# Tuning a helical minibinder against a PIG-L family deacetylase

The target is a PIG-L family deacetylase from the Patescibacteria group, possibly a single domain of the protein.

Target sequence: MKYLFLLAHPDDEAVAAGGTIRLLANQGDEIIVVLATSPEEKTRITEFKKSCEILGVRQFKLLKFKDGEINNKLVWGKLELQLIEQVEKYQPEAVITFDHSGWYFHLDHVGVSIAALRAVQRAKYKTQALLFILFHPPGIKIKWPYVYQKKLPVTHAVNIKNVLKQKTAAIKAHKSQYFGFLPSMLLGRMSKEYFQLVLATRKGKKWFNKSEIFKKL

Starting design: GAEIYEAATLILEEIQKILKKKDEKKYEKNKDSFEKAKELIEELFKKGQYEILKEWAELLLDILEFLVEKYGDEGDEEVKKRIKKIKKLM

Co-folded model of the target and the binder:
Amino acid sequence: MKYLFLLAHPDDEAVAAGGTIRLLANQGDEIIVVLATSPEEKTRITEFKKSCEILGVRQFKLLKFKDGEINNKLVWGKLELQLIEQVEKYQPEAVITFDHSGWYFHLDHVGVSIAALRAVQRAKYKTQALLFILFHPPGIKIKWPYVYQKKLPVTHAVNIKNVLKQKTAAIKAHKSQYFGFLPSMLLGRMSKEYFQLVLATRKGKKWFNKSEIFKKL
Amino acid sequence: GAEIYEAATLILEEIQKILKKKDEKKYEKNKDSFEKAKELIEELFKKGQYEILKEWAELLLDILEFLVEKYGDEGDEEVKKRIKKIKKLM
């Protein structure tokens, strides 16, 4: 199956879904990562390529928005048009992106989530499923202001224990980002990754009801 | 579980000490992030998630060792001794 991950910055692929990506690649799925931003530093691009190699990402693309630029609805419209282009180009069976909270209201994550949802709905190519990656750490009480005020329902979990070493190696490839936001790197090193199946065709629903990797909750 | 919680806490403190001494601007920029990381470590310990807390301590230790190599510290032997002591808790 072909998966298109629509994410924001170099390191999101490792932190958000590195375990899931590695497991899908292990079973022969085709993984494509599109980042909305392109960093100015070549070091970040090199680190991202190394992370993709570790995770088994087949293809990647960095769009031309700057870090922090995806922070208002005017830019989200421009991003939506480019994400439509990516969906039509790659023709994925499934699209995966951030939930609408952007995890902790990171505006680039929020913007990518909204634009990706709209791109899946508006592209001429009909994607079979859209999933959100959730920032829902079970059993952990988060006291931070403006962490998503209403949690989206978790529909699927992926047990990543068997690939946690590969996820960690991909996270560690991003050495320049060790101080970007340490809590996200820690939360990225959990035993499971959590998803919401947001939109699906009848065929897409059947796939995710039967998936050995995406365990329906 | 108490030993791994102590290890994670001590590693996070050492990371902050090195940054405060060698790159105060980066320390101040990330001060809130370190406080939030401490809260997560405490919460994970309260929930009894010791296997995950060990994974976090290992990641933090790799970050600490990266900083020791990157910045070079006049007290390298003292920091090295503290790391050795911390590893015994893990």
């Amino acid at each position: 199956m072909k998966y298109l991950f629509l994410l924001a910055h170099p390191d999101d692929e490792a932190v958000a879904a590195g375990g899931t990506i590695r497991l899908l690649a292990n079973q022969g799925d085709e993984i494509i990562v599109v980042l909305a931003t392109s960093p100015e530093e070549k070091t970040r691009i090199t680190e991202f390529k190394k992370s993709c190699e570790i995770l088994g990402v087949r293809q990647f693309k960095l769009l031309k928005f700057k870090d922090g630029e995806i922070n208002n609805k005017l830019v989200w419209g421009k991003l939506e048009l480019q994400l439509i282009e990516q969906v039509e180009k790659y023709q994925p069976e499934a699209v995966i992106t951030f939930d609408h909270s952007g995890w902790y209201f990171h505006l680039d994550h929020v913007g990518v989530s909204i634009a990706a949802l709209r791109a899946v709905q508006r592209a001429k190519y009909k994607t079979q499923a859209l999933l959100f990656i959730l920032f829902h750490p079970p059993g952990i009480k988060i006291k931070w202001p403006y962490v998503y005020q209403k949690k989206l329902p978790v529909t699927h979990a992926v047990n990543i224990k068997n690939v946690l070493k590969q996820k960690t190696a991909a996270i560690k490839a991003h050495k320049s980002q060790y101080f970007g936001f340490l809590p996200s790197m820690l939360l990225g090193r959990m035993s499971k990754e959590y998803f919401q199946l947001v939109l699906a065709t009848r065929k897409g629903k059947k796939w995710f009801n039967k998936s050995e990797i995406f365990k329906k909750l | 579980g108490a030993e791994i919680y102590e290890a994670a806490t001590l590693i996070l403190e050492e990371i902050q000490k090195i940054l405060k001494k060698k790159d105060e601007k980066k320390y101040e920029k990330n001060k809130d992030s370190f406080e939030k990381a401490k809260e997560l470590i405490e919460e994970l310990f309260k929930k009894g998630q010791y296997e995950i807390l060990k994974e976090w301590a290992e990641l933090l230790l790799d970050i600490l060792e990266f900083l020791v190599e990157k910045y070079g510290d006049e007290g390298d032997e003292e920091v090295k001794k503290r790391i050795k002591k911390i590893k015994k808790l893990m």

The binder has 90 residues, so every residue numbered above 90 here belongs to the target. Its second helix lies against target Ile140, Trp144 and Leu182, while its third covers Tyr178, Leu186 and Leu187 and forms salt bridges with Lys172 and Arg189. All three helices meet around target Phe179.

Every structure and change in binding described here is computed, not measured.

## Step 1: Lys36Phe, Lys47Thr and Glu58Gly

Binder Lys36 rests on Trp144 and Phe181, Lys47 grazes Gly139, and Glu58 pairs with Arg189. Together, the mutations are predicted to impair binding severely. No reliable pose emerges to explain why, though glycine may destabilize the third helix.

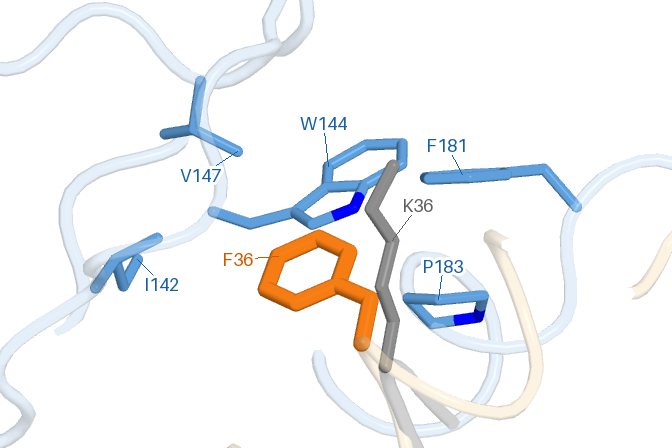
Lys36Phe near Trp144 and Phe181, with the old side chain gray, the new one orange and target residues blue. Dashes in these pictures mark polar contacts in a single prediction; the text goes by what most predictions agree on, which may be fewer bonds.

## Step 2: Ala37Gly, Leu44Met and Leu67Glu

Ala37 touches Leu182, Leu44 touches Ile140, and Leu67 touches Phe179. The calculation strongly disfavors this set. Gly37 and Met44 make no lasting contact, and hydrogen bonds to Leu182 and Trp144 disappear. Glu67 still meets Phe179, where a charge is probably a poor substitute for hydrocarbon.

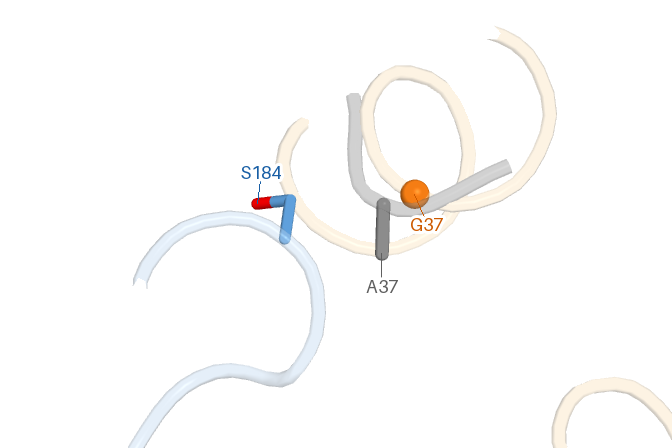
Ala37Gly near target Ser184, with the old binder superimposed on the new pose.

## Step 3: Lys26Arg, Leu44Phe and Leu60Lys

Lys26 lies against Phe179, Leu44 against Ile140, and Leu60 against Leu182 and Leu186. Predicted binding is greatly reduced, and the binder cannot be placed with confidence. Burying lysine between leucines is one plausible cause.

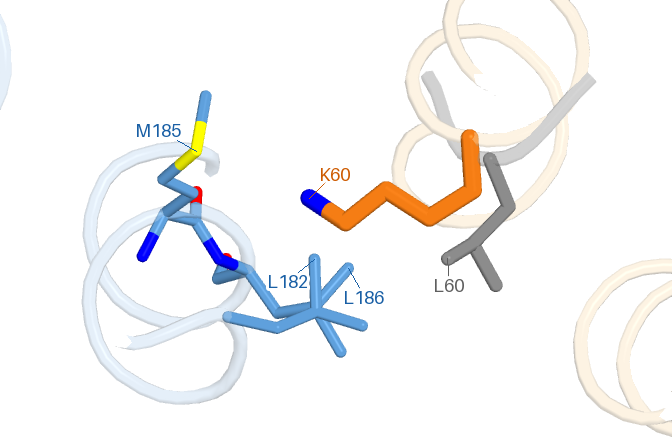
Leu60Lys, overlaid on the earlier pose, beside target Leu182, Met185 and Leu186.

## Step 4: Leu12Ala, Leu19Ala and Glu58Lys

Leu12 only brushes Leu182, Leu19 contacts Phe179, and Glu58 bridges to Arg189. Predicted binding is essentially unchanged, so the start remains the running best. Ala19 still reaches Phe179, joined by binder Tyr71, while Ala12 and Lys58 have no stable partner. The Glu58 salt bridge seems dispensable here.

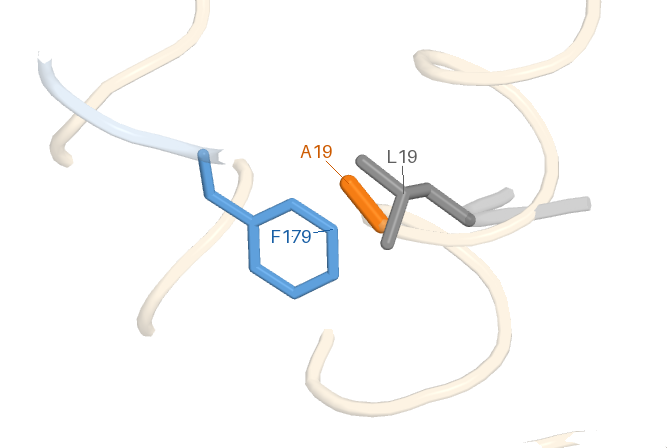
Leu19Ala beside target Phe179.

## Step 5: Glu43Trp and Trp56His

Glu43 contacts Ile140 and hydrogen-bonds to the Lys141 backbone. Trp56 spans Leu186, Leu187, Arg189 and Met190, also bonding to backbone there. The pair is heavily disfavored by the calculation and yields no trustworthy pose. Added bulk at 43 or reduced hydrophobicity at 56 could be responsible.

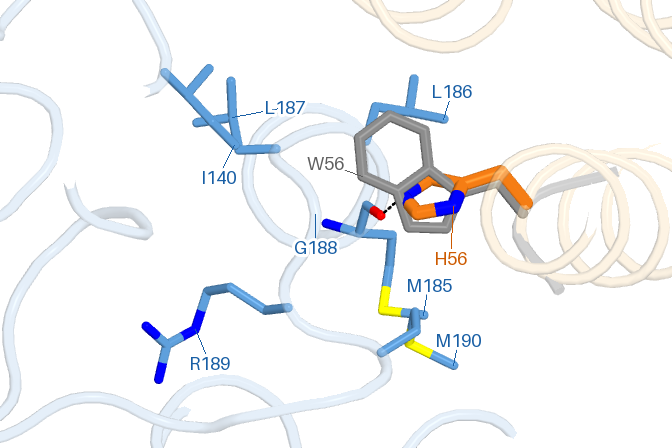
Trp56His among target Leu186, Leu187, Arg189 and Met190.

## Step 6: Glu55Asn and Trp56Met

Glu55 touches Leu164 and forms a salt bridge with Arg189, next to Trp56 and its broad footprint around Leu186. The change is predicted to improve binding greatly and becomes the running best.

Asn55 gives up the salt bridge but bonds to the Arg189 backbone. Met56 rests on Leu186 and Leu187, and binder Leu59 now reaches Leu186. Flexible methionine may let the helix settle better than a rigid ring does, although neither mutation is tested alone.

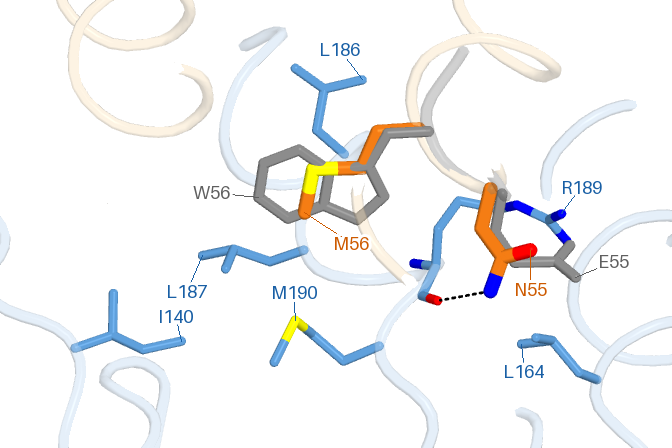
Trp56Met and Glu55Asn near target Leu186, Leu187 and Arg189.

## Step 7: Ala37Ser, Lys47Ser and Ile52Phe

Ala37 sits on Leu182, Lys47 skims Gly139, and Ile52 meets Met190. Predicted binding is improved, and all three mutations are carried forward. Phe52 spreads across Pro137, Leu187, Arg189 and Met190, while the serines make little or no contact. The ring plausibly fills a largely nonpolar patch, but its share of the gain is unknown.

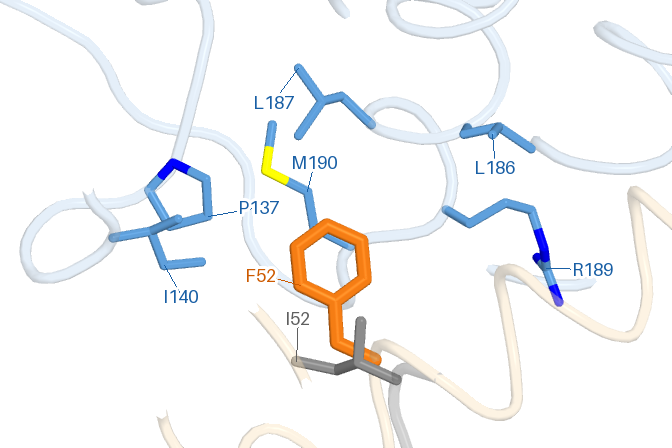
Ile52Phe with target Pro137, Leu187, Arg189 and Met190.

## Step 8: Asn30Asp and Phe45Tyr

Asn30 now only grazes Phe179, and Phe45 has no regular target partner. The calculation disfavors the pair by a wide margin. Asp30 and Tyr45 are just as peripheral, and although Leu59 leaves Ile171, the contacts do not explain so large a drop.

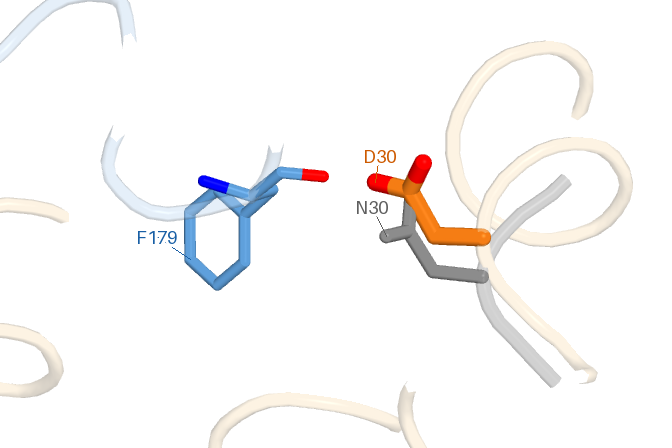
Asn30Asp next to target Phe179.

## Step 9: Lys36Glu, Leu44Phe and Leu60Phe

Lys36 lies on Trp144 and Phe181, Leu44 on Ile140, and Leu60 on Leu186. Predicted binding falls steeply. Without a dependable pose the cause is uncertain, but the new rings may crowd spaces that accommodate leucine.

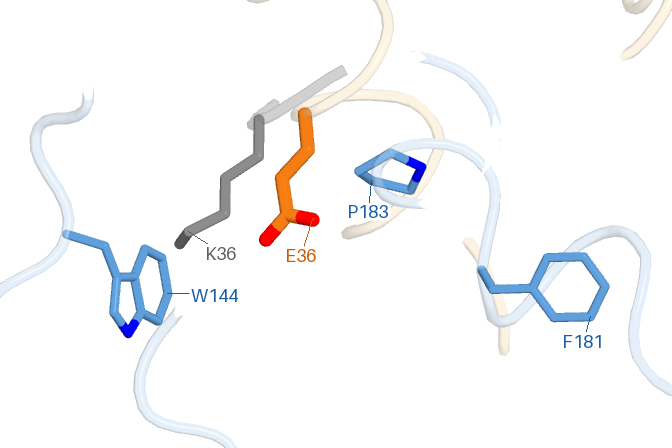
Lys36Glu near target Trp144, Phe181 and Pro183.

## Step 10: Asn30Asp, Leu44Val and Leu67Ala

Asn30 is at the fringe of Phe179, Leu67 presses on that ring, and Leu44 meets Ile140. This combination is favored by the calculation and becomes the running best.

Val44 and Ala67 keep their partners. Asp30 now hydrogen-bonds to the Gly180 backbone, and binder Ser33 to that of Phe179. Asp30 makes no such bond in step 8, which suggests that smaller side chains elsewhere let it approach this loop.

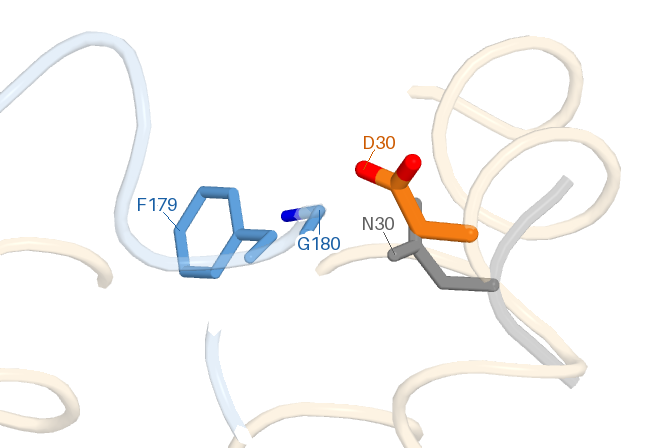
Asn30Asp with target Phe179 and Gly180.

## Step 11: Glu39Phe and Leu59Asp

Glu39 bonds to the Lys143 backbone, while Leu59 nestles among Lys172, Met185, Leu186 and Arg189. The mutations are predicted to impair binding sharply. Phe39 touches Ile142 and Asp59 gains salt bridges with Lys172 and Arg189, but Asp30 and Asn55 lose their hydrogen bonds. The ion pairs probably cannot repay the lost hydrophobic packing.

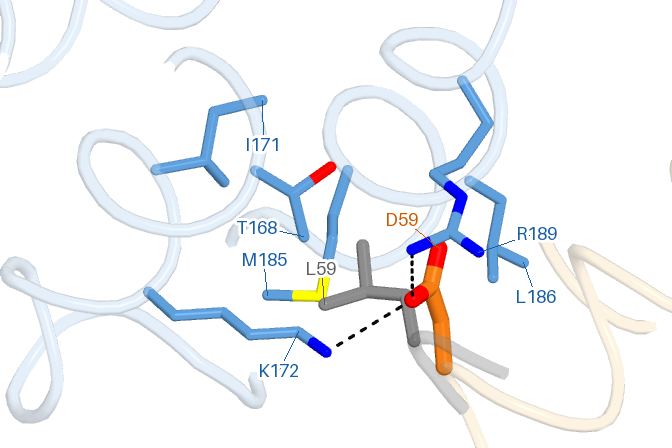
Leu59Asp among target Lys172, Met185, Leu186 and Arg189.

## Step 12: Leu19Gln, Leu40Gln and Ala67Leu

Leu19 and Ala67 contact Phe179, and Leu40 covers Leu186 and Leu187. Predicted binding is much reduced. Gln19 stays on Phe179, Gln40 trades Leu186 for Pro183, Leu67 loses contact, and Asp30 leaves Gly180. Polar amides likely suit these greasy surfaces poorly.

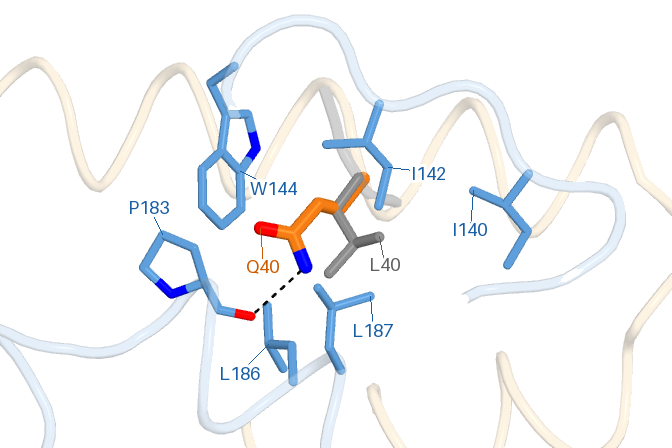
Leu40Gln near target Pro183, Leu186 and Leu187.

## Step 13: Leu40Ile and Met56Ile

Both original residues touch Leu186, and Leu40 also reaches Leu187. The calculation finds little difference, and the running best stands. Ile40 contacts Trp144, Pro183 and Leu187, while Ile56 keeps Leu186. These sites appear to accept more than one hydrophobic shape.

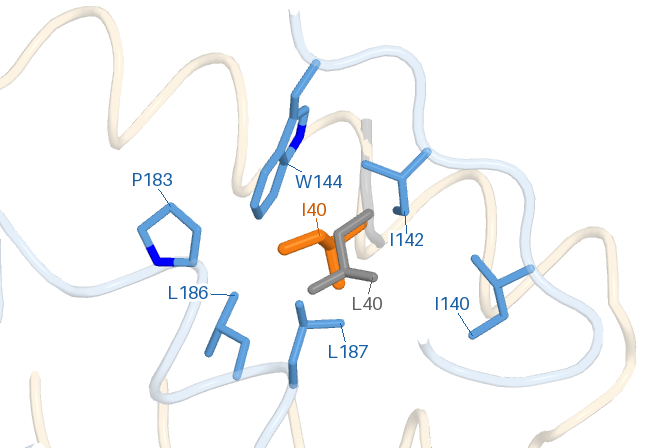
Leu40Ile with target Trp144, Pro183, Leu186 and Leu187.

## Step 14: Ser37Thr and Leu59Glu

Ser37 touches Leu182, and Leu59 covers Met185 and Leu186 between Lys172 and Arg189. The variant is strongly disfavored by the calculation. Thr37 keeps Leu182, and Glu59 bonds to Tyr178 and Arg189 but leaves Met185. Asp30 also loses Gly180. As in step 11, the cost of burying a carboxylate may outweigh its new bonds.

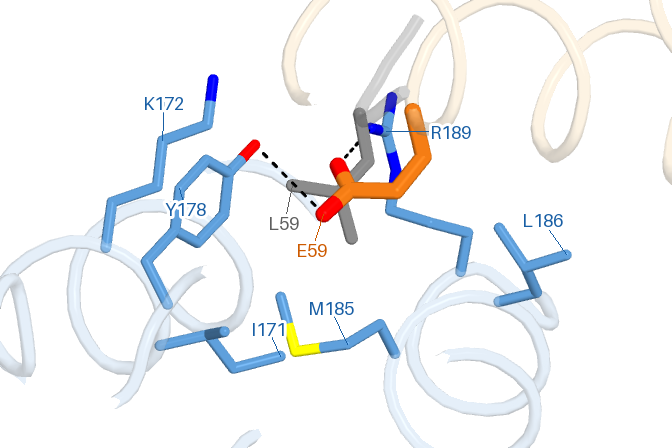
Leu59Glu beside target Tyr178, Leu186 and Arg189.

## Step 15: Ile15Glu and Ile63Val

Both isoleucines lie on Phe179, and Ile63 also meets Tyr178. The pair is predicted to impair binding. Val63 retains both partners, whereas Glu15 abandons Phe179 and merely brushes Leu182. A thinner nonpolar cover around the ring is a likely reason.

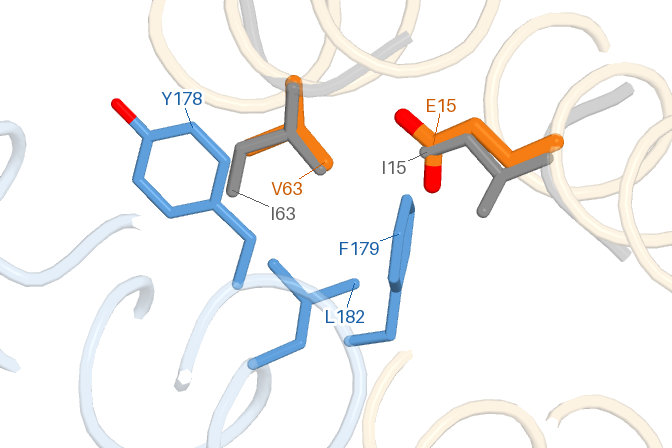
Ile63Val and Ile15Glu near target Tyr178, Phe179 and Leu182.

## Step 16: Leu59Met, Leu60Phe and Ala67Leu

Leu59 contacts Lys172, Met185, Leu186 and Arg189, Leu60 spans Leu182 and Leu186, and Ala67 meets Phe179. Predicted binding drops greatly. Met59 keeps only Met185 and Arg189. Phe60 and Leu67 retain their partners, but Asp30 and Ser33 part from Gly180, as though the added bulk pushes the binder off that loop.

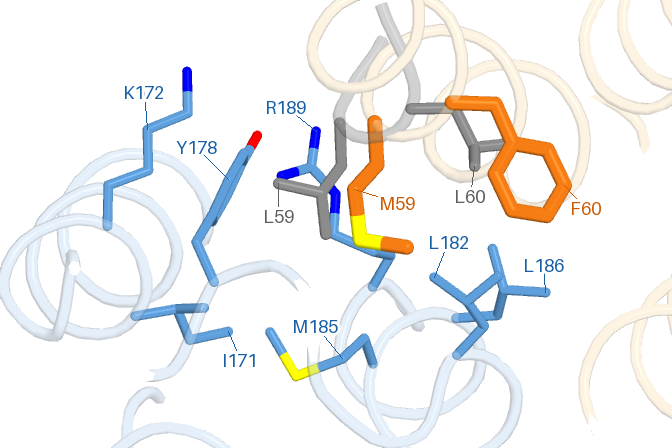
Leu59Met and Leu60Phe with target Leu182, Met185, Leu186 and Arg189.

## Step 17: Asp30His, Asn55Glu and Met56Lys

Asp30 and Asn55 bond to the backbones of Gly180 and Arg189 respectively, and Met56 rests on Leu186. The calculation heavily disfavors these replacements. Those bonds vanish, leaving His30 on Phe179, Glu55 on Met190 and Lys56 on Leu186. Lost backbone anchoring and a charge against leucine could both contribute.

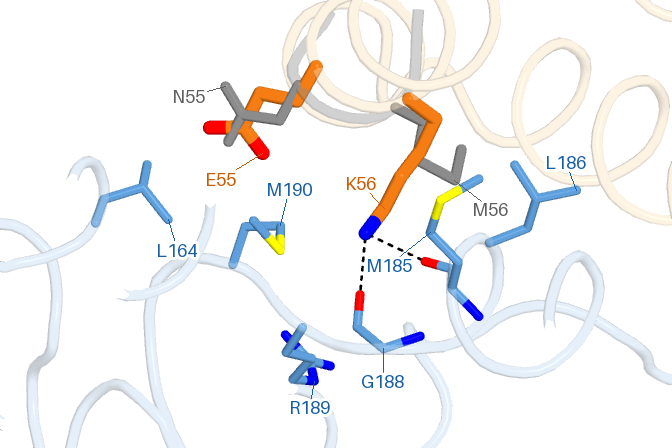
Met56Lys and Asn55Glu near target Leu186, Arg189 and Met190.

## The final design and what the target wants

The best design overall comes from step 10, with a confidently modelled interface and much better predicted binding than the start. It carries Asn30Asp, Ala37Ser, Leu44Val, Lys47Ser, Ile52Phe, Glu55Asn, Trp56Met and Leu67Ala.

Final sequence: GAEIYEAATLILEEIQKILKKKDEKKYEKDKDSFEKSKELIEEVFKSGQYEFLKNMAELLLDILEFAVEKYGDEGDEEVKKRIKKIKKLM

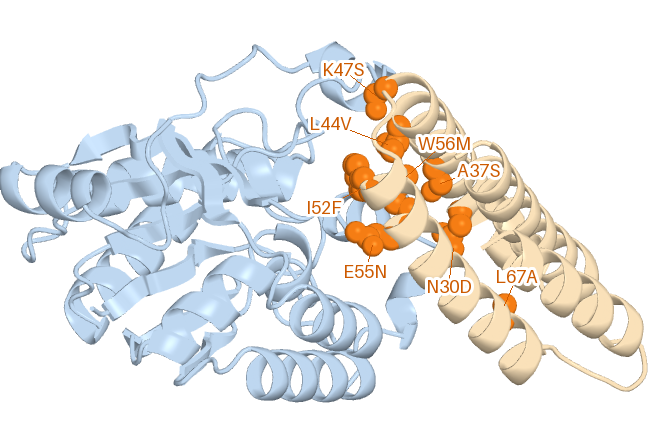
The final complex, with the target pale blue, the binder pale orange and the side chains that differ from the start as orange spheres.

Because the mutations come in groups, preferences at single positions are inferences. The predictions favor medium-sized hydrophobic side chains at binder positions 40, 56, 59 and 60, covering target Leu182, Met185, Leu186 and Leu187, with Phe52 extending the patch toward Pro137 and Met190. They also favor a nonpolar cradle for target Phe179, including Ile15, Phe34, Ile63 and Phe66. Alanine suffices at 67, as does valine at 44 against Ile140.

The favored polar contacts reach the target's backbone: Asp30 to Gly180, Ser33 to Phe179 and Asn55 to Arg189. Salt bridges to Arg189 appear to matter less. The predictions argue against glycine within the helices, phenylalanine at 44 or 60, and charged or strongly polar groups at 15, 40, 56, 59 or 60, even where a nearby target lysine or arginine offers an ion pair.